A leucine on a helix, with an aspartate on one side and an arginine on the other, is the landmark of this site. The target is an aldolase from Thalassospira, possibly just one domain of it, and the binder is an antibody Fv. Every structure and binding outcome here is a computer prediction, with nothing measured.

Target sequence: MSDKRLKSFAAKASHSESQHFAEVQRDFVVSIRRNRKLAHWVTEVLGLEKGNDYFSQLNDADLRAAGSDVVVDKVLADLRDRGLELSRADVKAKLEAFEHAAREEYDRENPTVP

Starting design: VH: QVQLQQSGPGLVKPSGTLSLTCAVSGAAKNYKSRYSWVRQSPGRGLEWIGGILGFPYDFYSPSLKSRVTMSVDQPKNQFSLHLTSVTAADTAVYYCARAARKDEYWGQGTLVTVSS VL: DIQLTQSPSSLSVSVGDRVTITCRASQAILDNLAWYQQKPGKAPKLLLYAASTQASGVPSRFSGSGSGTDFTLTISSLQPEDFATYYCQHSGLMQFFGGGTKVEIK

Predicted starting complex, target first:
């Protein structure tokens, strides 16, 4: 991940704007990292071909509505289309676990300044 | 209403750098968005150059990856394309686009000609 | 890389006709296909995403179907403003376009 554009972006903003953009960036990055973990799991569970790029598909779905329900519903539909009988609650639990892991991962890599 | 305004020079010398900027107005702040650059030529049709899915995730066409850089200025709601070492094969109409929710908006296009 | 093959490359039709355009992917892509309309001198306009979901403001006469490798765009009753070139696209972060289908007045 190139950080030149991040540094240029942050360096030209005021302190308040820099803090706001960092918070927005954190939320976006966490959601994208969550989607990568979720996509890896779905790819393995469904045996998808490597060219399928389920990560890209999840992020496209995530783009289309506020919140994560659209991602849960897409995963659930794809699993059911392939004959897997996971409940919506099971898929939501997976999403939440991967989101938690993504947030911890991001925070370790991007510690806040005391 | 969301509008994308493109700017940048329409003539670039061979081996130079093509640089374009796209300014987005009227778009809701804080929505996850995909920003893209696409070009079109008679011989190659529509060709995706690259995109940014929520800063800082950026992706590039494999065929252009070594020559392309994109950047975002989020306070100004602008994103830019830089393509280095251009040749006549890079002559095309260049479009920027932004997708969010059920909407996708495109700039009007910029004809960039690579010529001595 | 995913290759998209559209057919036909061009189509001569009359107002009111039902128009069907196909797009075939070189490998399965689930429902990750978008359709665009482009008129001469204008930018492409998104019609459908996720194979069958209409983008904002798109008339109901545009519908899409398919999953896996074979996808179809249907215009149920062609209107005068629908003469254009139509492109399929493998949608997502990496966006590969088909070669286009020109829909012309007969």
């Amino acid at each position: 991940m190139s950080d030149k554009r991040l540094k240029s972006f942050a360096a030209k903003a005021s302190h308040s704007e820099s803090q706001h953009f960092a918070e927005v960036q954190r939320d976006f990055v966490v959601s994208i990292r969550r989607n990568r973990k979720l996509a890896h799991w779905v790819t393995e569970v469904l045996g998808l071909e490597k060219g399928n790029d389920y990560f890209s598909q999840l992020n496209d779905a995530d783009l289309r509505a506020a919140g994560s329900d659209v991602v849960v519903d897409k995963v659930l539909a794809d699993l059911r289309d392939r004959g897997l009988e996971l409940s919506r609650a099971d898929v939501k639990a997976k999403l939440e676990a991967f989101e938690h892991a993504a947030r911890e991962e991001y925070d370790r890599e991007n510690p806040t300044v005391p | 209403q969301v509008q994308l305004q493109q700017s940048g020079p329409g003539l670039v010398k061979p081996s130079g750098t093509l640089s374009l900027t796209c300014a987005v107005s009227g778009a809701a702040k804080n929505y996850k968005s995909r920003y893209s650059w696409v070009r079109q030529s008679p011989g190659r049709g529509l060709e995706w150059i690259g995109g940014i899915l929520g800063f800082p995730y950026d992706f590039y066409s494999p065929s252009l990856k070594s020559r392309v850089t994109m950047s975002v200025d989020q306070p100004k709601n602008q994103f830019s394309l830089h393509l280095t070492s251009v040749t006549a094969a890079d002559t095309a109409v260049y479009y920027c686009a932004r997708a969010a929710r059920k909407d996708e908006y495109w700039g009007q296009g910029t004809l960039v000609t690579v010529s001595s | 890389d995913i290759q998209l093959t559209q057919s036909p490359s061009s189509l001569s039709v009359s107002v009111g006709d039902r128009v069907t355009i196909t797009c075939r992917a070189s490998q399965a892509i689930l429902d990750n296909l978008a359709w665009y309309q482009q008129k001469p001198g204008k930018a492409p306009k998104l019609l459908l995403y996720a194979a069958s979901t209409q983008a904002s403001g798109v008339p109901s006469r545009f519908s899409g179907s398919g999953s896996g490798t074979d996808f179809t765009l249907t215009i149920s009753s062609l209107q005068p403003e629908d003469f254009a070139t139509y492109y399929c696209q493998h949608s997502g972060l990496m966006q590969f376009f088909g070669g286009g289908t020109k829909v012309e007045i007969k």

Numbering runs sequentially along each chain. Binder residues are marked VH or VL, and unmarked residues, like that leucine, Leu63, are the target's.

## Mutant 1

Q: In CDR-H1, VH Arg34 forms a salt bridge with Asp60 and rests on Leu63, near Arg64. VL Tyr49, in the framework, lies against Arg64. Is the target predicted to be bound less tightly after VH R34D + VL Y49E?

A: Yes, far less tightly, and no reliable pose emerges. Acids might seem to suit Arg64, but one replaces the partner of Asp60 with a like charge, probably a costly trade.

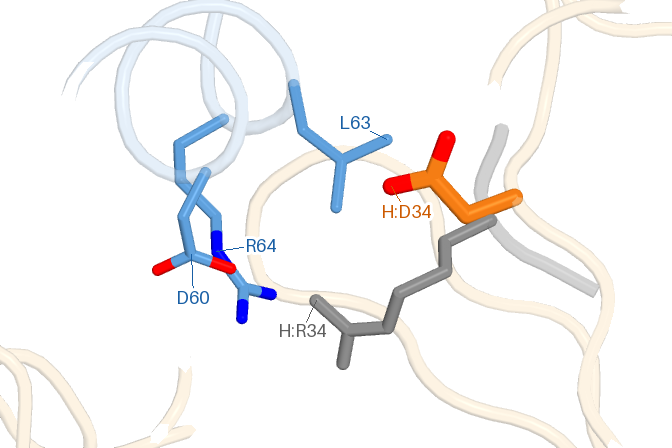
VH R34D laid onto the earlier pose by Asp60, Leu63 and Arg64, with the old side chain gray, the new one orange and target residues blue. The close-ups each come from a single predicted structure, whose polar contacts are dashed; a bond that most other predictions lack is treated as absent in the text.

## Mutant 2

Q: VH Lys32 in CDR-H1 pairs with Asp62, hydrogen-bonds to Ser31 and touches Ile32 and Leu63. VL Leu30 in CDR-L1 meets Tyr54. Does VH K32R + VL L30H strengthen the predicted hold?

A: No, binding is predicted to get much weaker, and the complex is uncertain. Arginine keeps the charge but may be too bulky, or histidine may be too polar beside Tyr54.

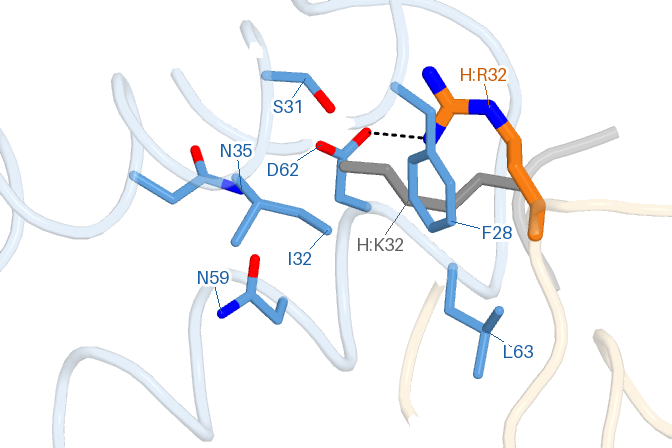
VH K32R with Ser31, Ile32, Asp62 and Leu63.

## Mutant 3

Q: VH Arg101 in CDR-H3 makes backbone hydrogen bonds with Leu63 and Arg64 and covers Ala65 and Ala66. VL Leu30 meets Tyr54, VL Tyr49 meets Arg64, and VL Gly92 grazes Ser56 and Asp60. Does VH R101N + VL L30I + VL Y49N + VL G92A compromise predicted binding?

A: Yes, severely, leaving no dependable pose. Two large side chains shrink around Arg64, which may strip away useful packing.

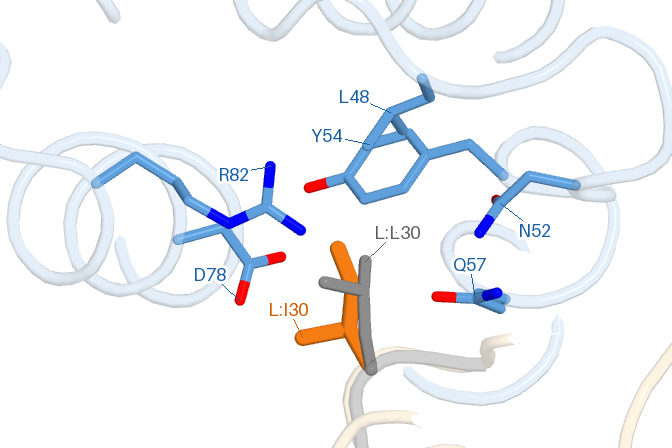
VL L30I with Leu48, Tyr54 and Arg82.

## Mutant 4

Q: VH Asn30 skims Val24 and Phe28, and VH Tyr57 in CDR-H2 leans on Val29 and Ile32. VL Asn32 hydrogen-bonds to Gln57, while VL Leu93 in CDR-L3 covers Phe55 and Ser56. Is the VH N30K + VH Y57F + VL N32Q + VL L93N mutant predicted to bind more strongly?

A: No, it appears to bind more weakly, in a shifted pose. VH Phe57 reaches Arg33, Arg36 and Phe55, VL Gln32 bonds to Ser56, and VL Asn93 bonds to Asp53. These gains may not repay lost contacts with Asn52, Leu63 and Ala66.

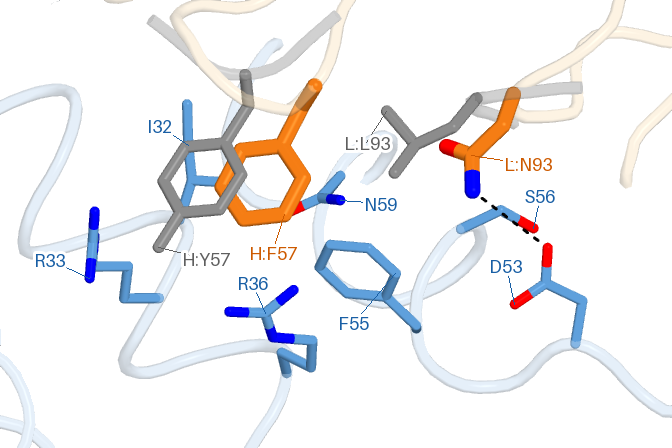
VH Y57F + VL L93N with Ile32, Arg36, Asp53, Phe55 and Ser56.

## Mutant 5

Q: VH Lys29 has no lasting contact, while VH Asp58 in CDR-H2 forms a salt bridge with Arg5. Is a looser grip expected after VH K29I + VH D58N?

A: Yes, a much looser one is expected, with no trustworthy pose. Asparagine keeps the shape of aspartate without its charge, so the lost pairing is a plausible cause.

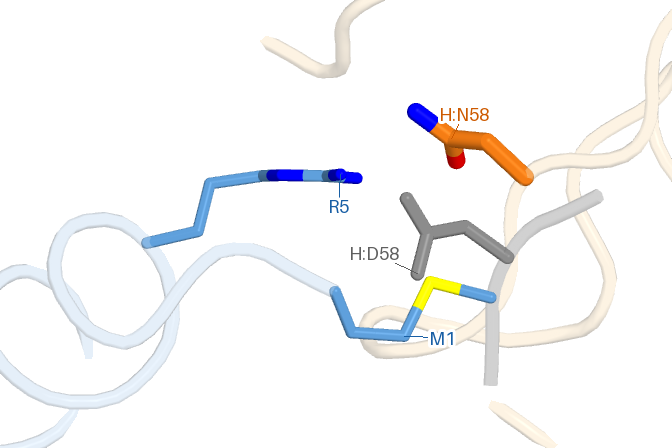
VH D58N with Met1 and Arg5.

## Mutant 6

Q: VH Ser33 brushes Leu63, VH Tyr60 hydrogen-bonds to Arg5, VH Asp103 makes no regular contact, and VL Tyr49 lies against Arg64. Does VH S33I + VH Y60H + VH D103N + VL Y49S strengthen modelled binding?

A: No, modelled binding gets weaker. VH His60 lets go of Arg5, VL Ser49 hardly reaches Arg64, and the other two add no contact. Smaller side chains probably serve these arginines less well than the tyrosines do.

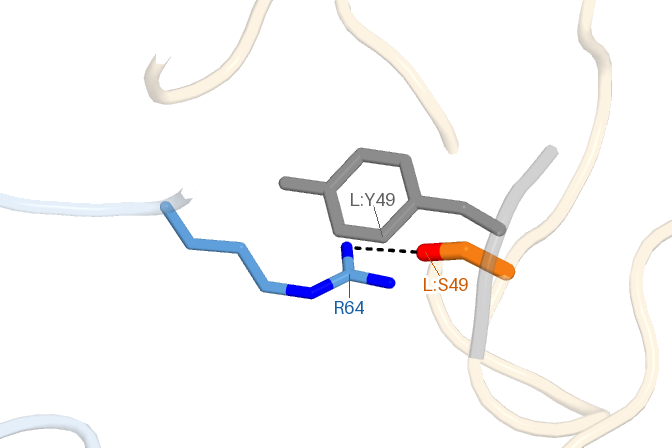
VL Y49S beside Arg64.

## Mutant 7

Q: VH Lys32 and VH Arg34 pair with Asp62 and Asp60, while VH Tyr31 and VH Phe59 just reach Phe28 and Phe55, respectively. Does VH Y31W + VH K32L + VH R34L + VH F59M compromise predicted binding?

A: Yes, badly, and the binder cannot be placed with confidence. Leucines could suit Leu63, but they leave both aspartates without their partners, which likely matters more.

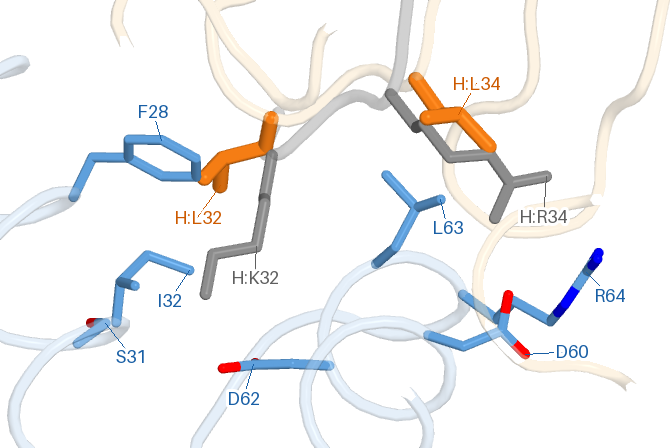
VH K32L + VH R34L with Asp60, Asp62 and Leu63.

## Mutant 8

Q: VH Tyr57 rests on Val29 and Ile32. VL Leu93 covers Phe55 and Ser56, with a backbone hydrogen bond to the latter. Is the VH Y57M + VL L93T mutant predicted to bind more strongly?

A: No, it appears weaker. VH Met57 touches Met1, Ile32 and Phe55, while VL Thr93 keeps only its packing on Ser56. VH Lys32 trades Ser31 for backbone bonds nearby. A flexible chain may fill the space by Ile32 less well than a ring.

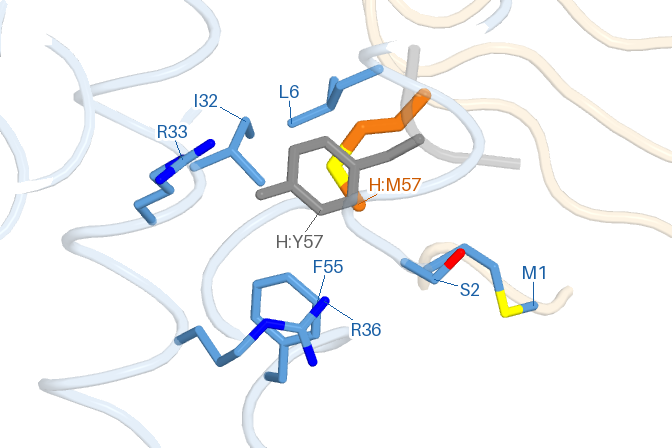
VH Y57M with Met1, Ile32 and Phe55.

## Mutant 9

Q: VH Leu53 sits on Ile32 and Asn59. In CDR-L1, VL Asp31 pairs with Lys74 and VL Asn32 bonds to Gln57, while VL Gly92 grazes Ser56 and Asp60. Is the target predicted to be held less tightly after VH L53G + VL D31A + VL N32D + VL G92Y?

A: Yes, far less tightly, with no credible pose. Lost packing, a lost salt bridge and crowding by the new tyrosine could each contribute.

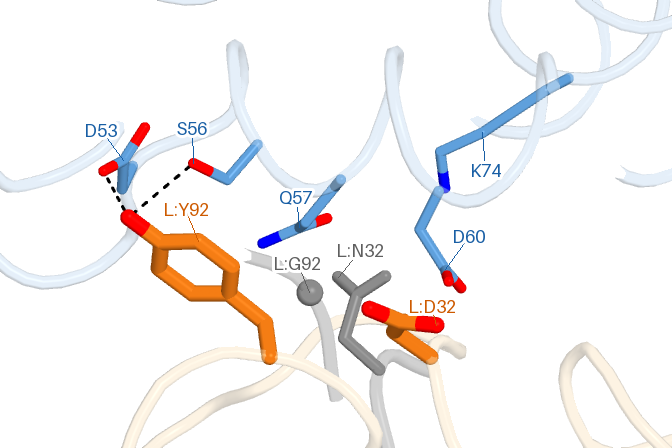
VL G92Y + VL N32D with Ser56, Gln57, Asp60 and Lys74.

## Mutant 10

Q: VH Ala100 in CDR-H3 lightly touches Leu63, and VL Asn32 bonds to Gln57. Does VH A100Y + VL N32Y strengthen the computed hold?

A: No, computed binding gets weaker. VH Tyr100 adds little, yet VL Tyr32 bonds to Asp60 and the backbone of Gln57 and Ala61, and touches Lys74. Contacts with Ser31 and Leu6 are lost elsewhere, but the contacts overall do not clearly explain the decline.

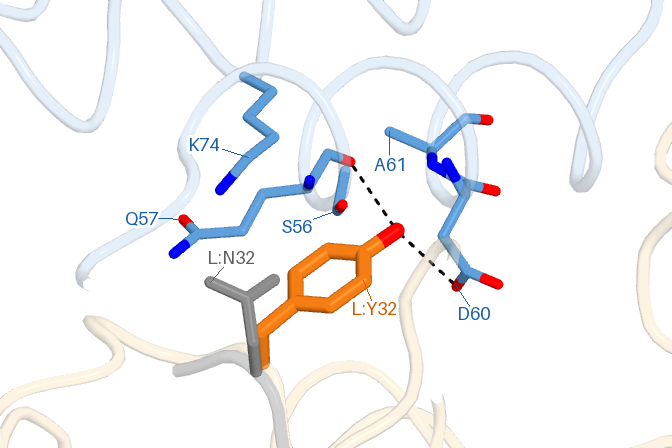
VL N32Y with Gln57, Asp60, Ala61 and Lys74.

## Mutant 11

Q: VH Pro56 in CDR-H2 rests on Val29, and VH Ala99 in CDR-H3 brushes Leu63. Does VH P56V + VH A99L compromise predicted binding?

A: No, it is a predicted improvement, and both replacements enter the best design so far. The pose shifts: VH Val56 meets Gln25 and Phe28, VH Leu99 meets Arg64, and VH Tyr31 settles on Val24, Gln25 and Phe28. Added nonpolar packing probably outweighs VH Leu53 leaving Ile32 and Asn59, though neither replacement is tested alone.

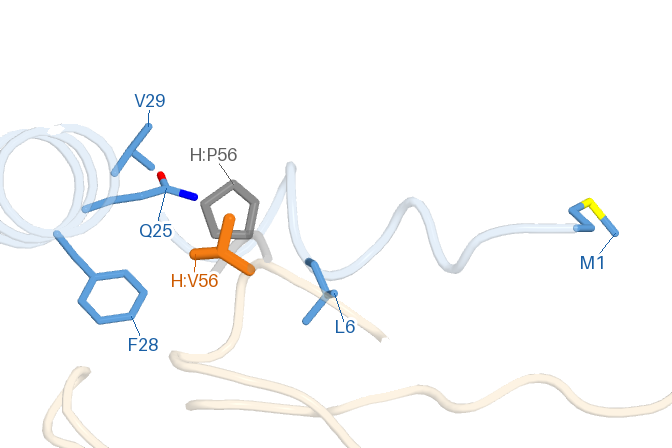
VH P56V with Gln25, Phe28 and Val29.

## Mutant 12

Q: VH Tyr31 now covers Val24, Gln25 and Phe28, and VL Tyr49 still meets Arg64. Is the VH Y31K + VL Y49M mutant predicted to bind more strongly?

A: No, it appears much weaker. VL Met49 keeps the contact with Arg64, but VH Lys31 scarcely reaches Phe28, and VH Lys32 loses contacts with Asp62. A charged chain is probably a poor substitute for a ring on this largely nonpolar patch.

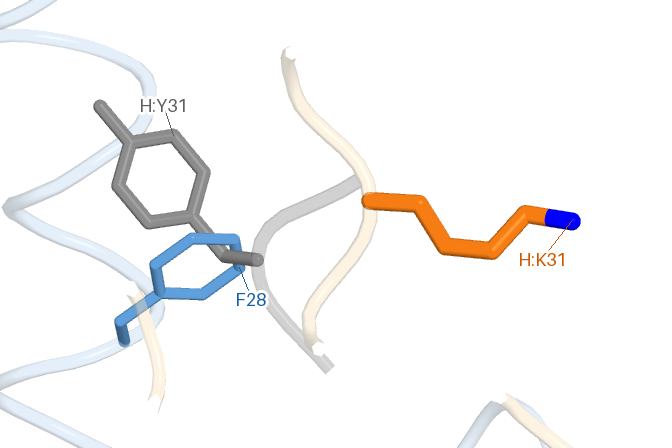
VH Y31K beside Phe28, with the old binder laid onto the new pose.

## Mutant 13

Q: VH Tyr31 covers that same patch, VH Arg34 pairs with Asp60, VH Tyr57 touches Phe28 and Ile32, and VL Leu93 touches Ser56 and Asn59. Is looser binding expected after VH Y31H + VH R34S + VH Y57T + VL L93T?

A: Yes, looser binding is expected. VL Thr93 bonds to Ser56, but the three smaller VH side chains lose most of their contact, including the salt bridge. They are probably too short to reach.

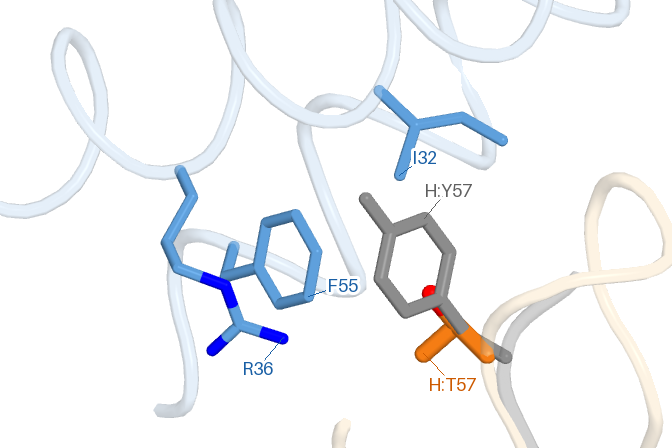
VH Y57T with Ile32, Arg36 and Phe55, the old binder laid onto the new pose.

## Mutant 14

Q: VH Asn30 and VH Phe59 have no lasting contacts. VL Leu30 meets Tyr54, and VL Leu93 meets Ser56 and Asn59. Does VH N30K + VH F59Y + VL L30F + VL L93N strengthen predicted binding?

A: Yes, predicted binding strengthens, and all four join the best design so far. VL Phe30 nestles among Leu46, Leu48, Tyr54, Asp78 and Arg82, while the other three touch only lightly. As the pose shifts, VH Leu53 regains Ile32 and Asn59, and VH Tyr31 leaves its patch. The ring filling a partly hydrophobic pocket is the likeliest reason, though it is not isolated.

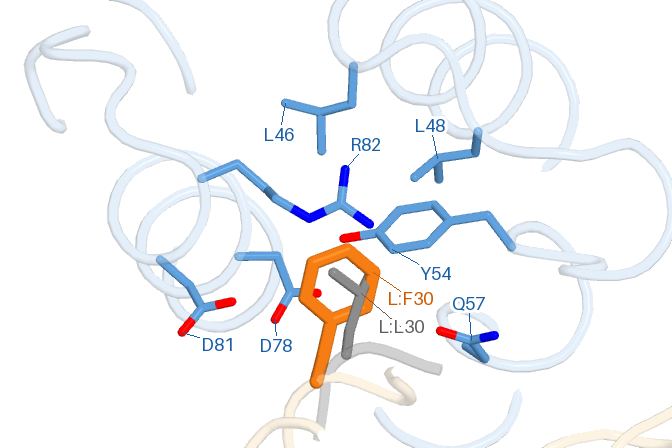
VL L30F with Leu46, Leu48, Tyr54, Asp78 and Arg82.

## Mutant 15

Q: VH Gly54 in CDR-H2 skims Phe28, and VL Asn32 now hydrogen-bonds to both Gln57 and Lys74. Does VH G54S + VL N32Q compromise modelled binding?

A: Yes, greatly. VH Ser54 presses on Phe28, VL Gln32 bonds to Ser56 instead of its former partners, and VL Phe30 loses Leu48. One extra methylene may be enough to misplace the amide.

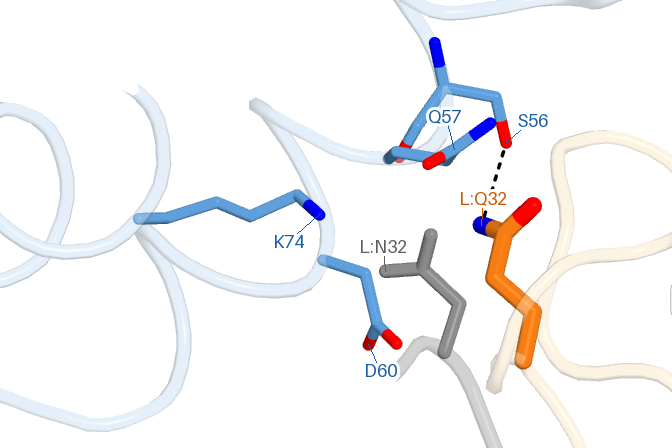
VL N32Q with Ser56, Gln57 and Lys74.

## Mutant 16

Q: VH Lys29 now lies against Phe21, and VL Asn32 links Gln57 and Lys74. Is the VH K29S + VL N32Q mutant predicted to bind more strongly?

A: No, it appears far weaker. The pose moves, VH Ser29 misses Phe21, and VL Gln32 again turns to Ser56. The same switch in two poor mutants points toward the glutamine, although each has a second replacement.

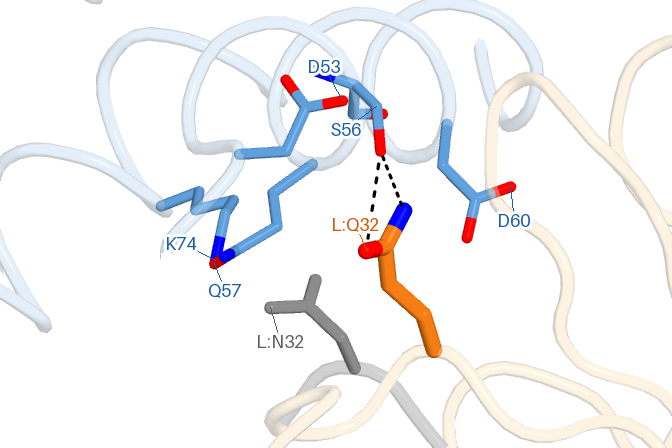
VL N32Q among Asp53, Ser56, Gln57 and Lys74.

## Mutant 17

Q: VH Val56 bonds backbone to backbone with Lys7 and touches Gln25, Phe28 and Val29. VH Arg101 bonds likewise with Leu63, VL Phe30 fills its pocket, and VL Ser91 grazes Asp60 and Arg64. Is the target predicted to be bound less tightly after VH V56Y + VH R101V + VL F30H + VL S91I?

A: Yes, much less tightly, and the pose is unresolved. Tyrosine may overfill the space of valine, and histidine may again be too polar near Tyr54.

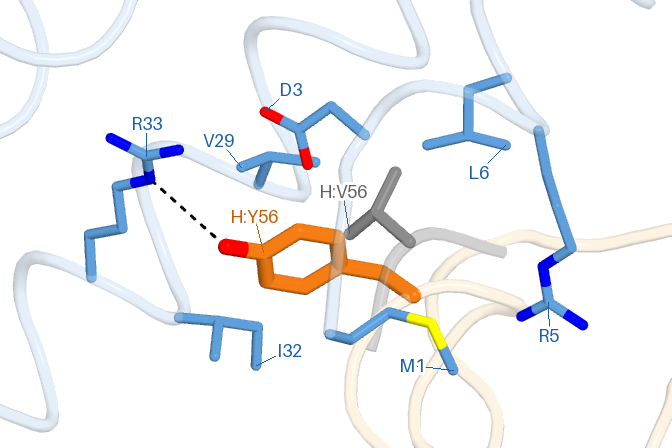
VH V56Y with Arg5, Leu6, Val29 and Ile32.

## Mutant 18

Q: VH Lys29 meets Phe21, and VH Tyr57 bonds to Arg36 while touching Arg5, Leu6 and Phe55. VH Tyr59 brushes Arg5, and VL Asn93 brushes Asp53 and Ser56. Does VH K29Y + VH Y57G + VH Y59H + VL N93S strengthen the predicted hold?

A: No, predicted binding gets weaker. VL Ser93 bonds to Asp53 and VH His59 grazes Ser56, but VH Tyr29 and VH Gly57 make no lasting contact. The pose shifts and the backbone bond to Lys7 breaks, perhaps because CDR-H2 loses the support of its tyrosine.

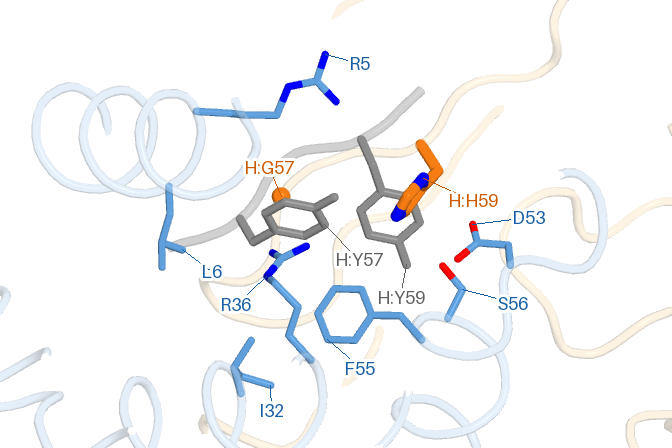
VH Y57G + VH Y59H with Arg5, Leu6, Arg36, Phe55 and Ser56.

## What the target asks for

The best design overall is mutant 14, carrying VH N30K + VH P56V + VH F59Y + VH A99L + VL L30F + VL L93N. It is predicted to bind far better than the starting design, with a confidently modelled interface.

Final design: VH: QVQLQQSGPGLVKPSGTLSLTCAVSGAAKKYKSRYSWVRQSPGRGLEWIGGILGFVYDYYSPSLKSRVTMSVDQPKNQFSLHLTSVTAADTAVYYCARLARKDEYWGQGTLVTVSS VL: DIQLTQSPSSLSVSVGDRVTITCRASQAIFDNLAWYQQKPGKAPKLLLYAASTQASGVPSRFSGSGSGTDFTLTISSLQPEDFATYYCQHSGNMQFFGGGTKVEIK

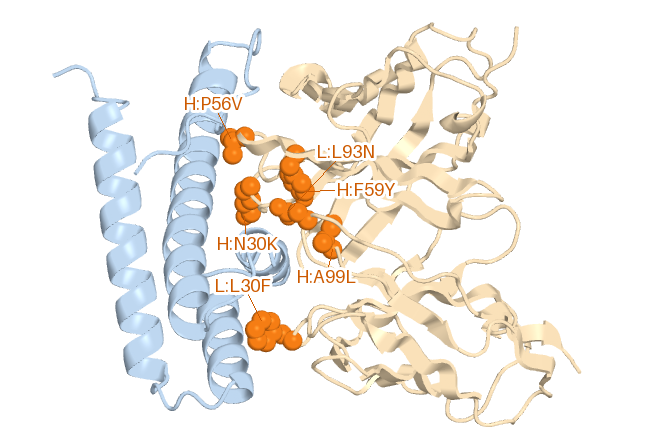
The whole final complex, target pale blue and binder pale orange, with side chains that differ from the start as orange spheres.

Because replacements come in groups, the lessons for single positions are inferences. Around Leu63, the predictions favor VH Lys32 and VH Arg34 as positive partners for Asp62 and Asp60, with VH Leu99, VH Arg101 and VL Tyr49 covering the stretch from Leu63 to Ala66. Near Phe28 and Ile32, they favor compact nonpolar side chains at VH 53 and VH 56, plus a tyrosine at VH 57 that reaches Arg36. On the VL side, they favor phenylalanine at 30 for the Leu46, Leu48 and Tyr54 pocket, aspartate at 31 for Lys74, and a short amide at 32 between Gln57 and Lys74.

The predictions disfavor removing or reversing the paired CDR-H1 charges, giving up the tyrosines at VH 57 and VL 49, putting histidine at VL 30, and enlarging VL Asn32, even when the larger residue makes more contacts.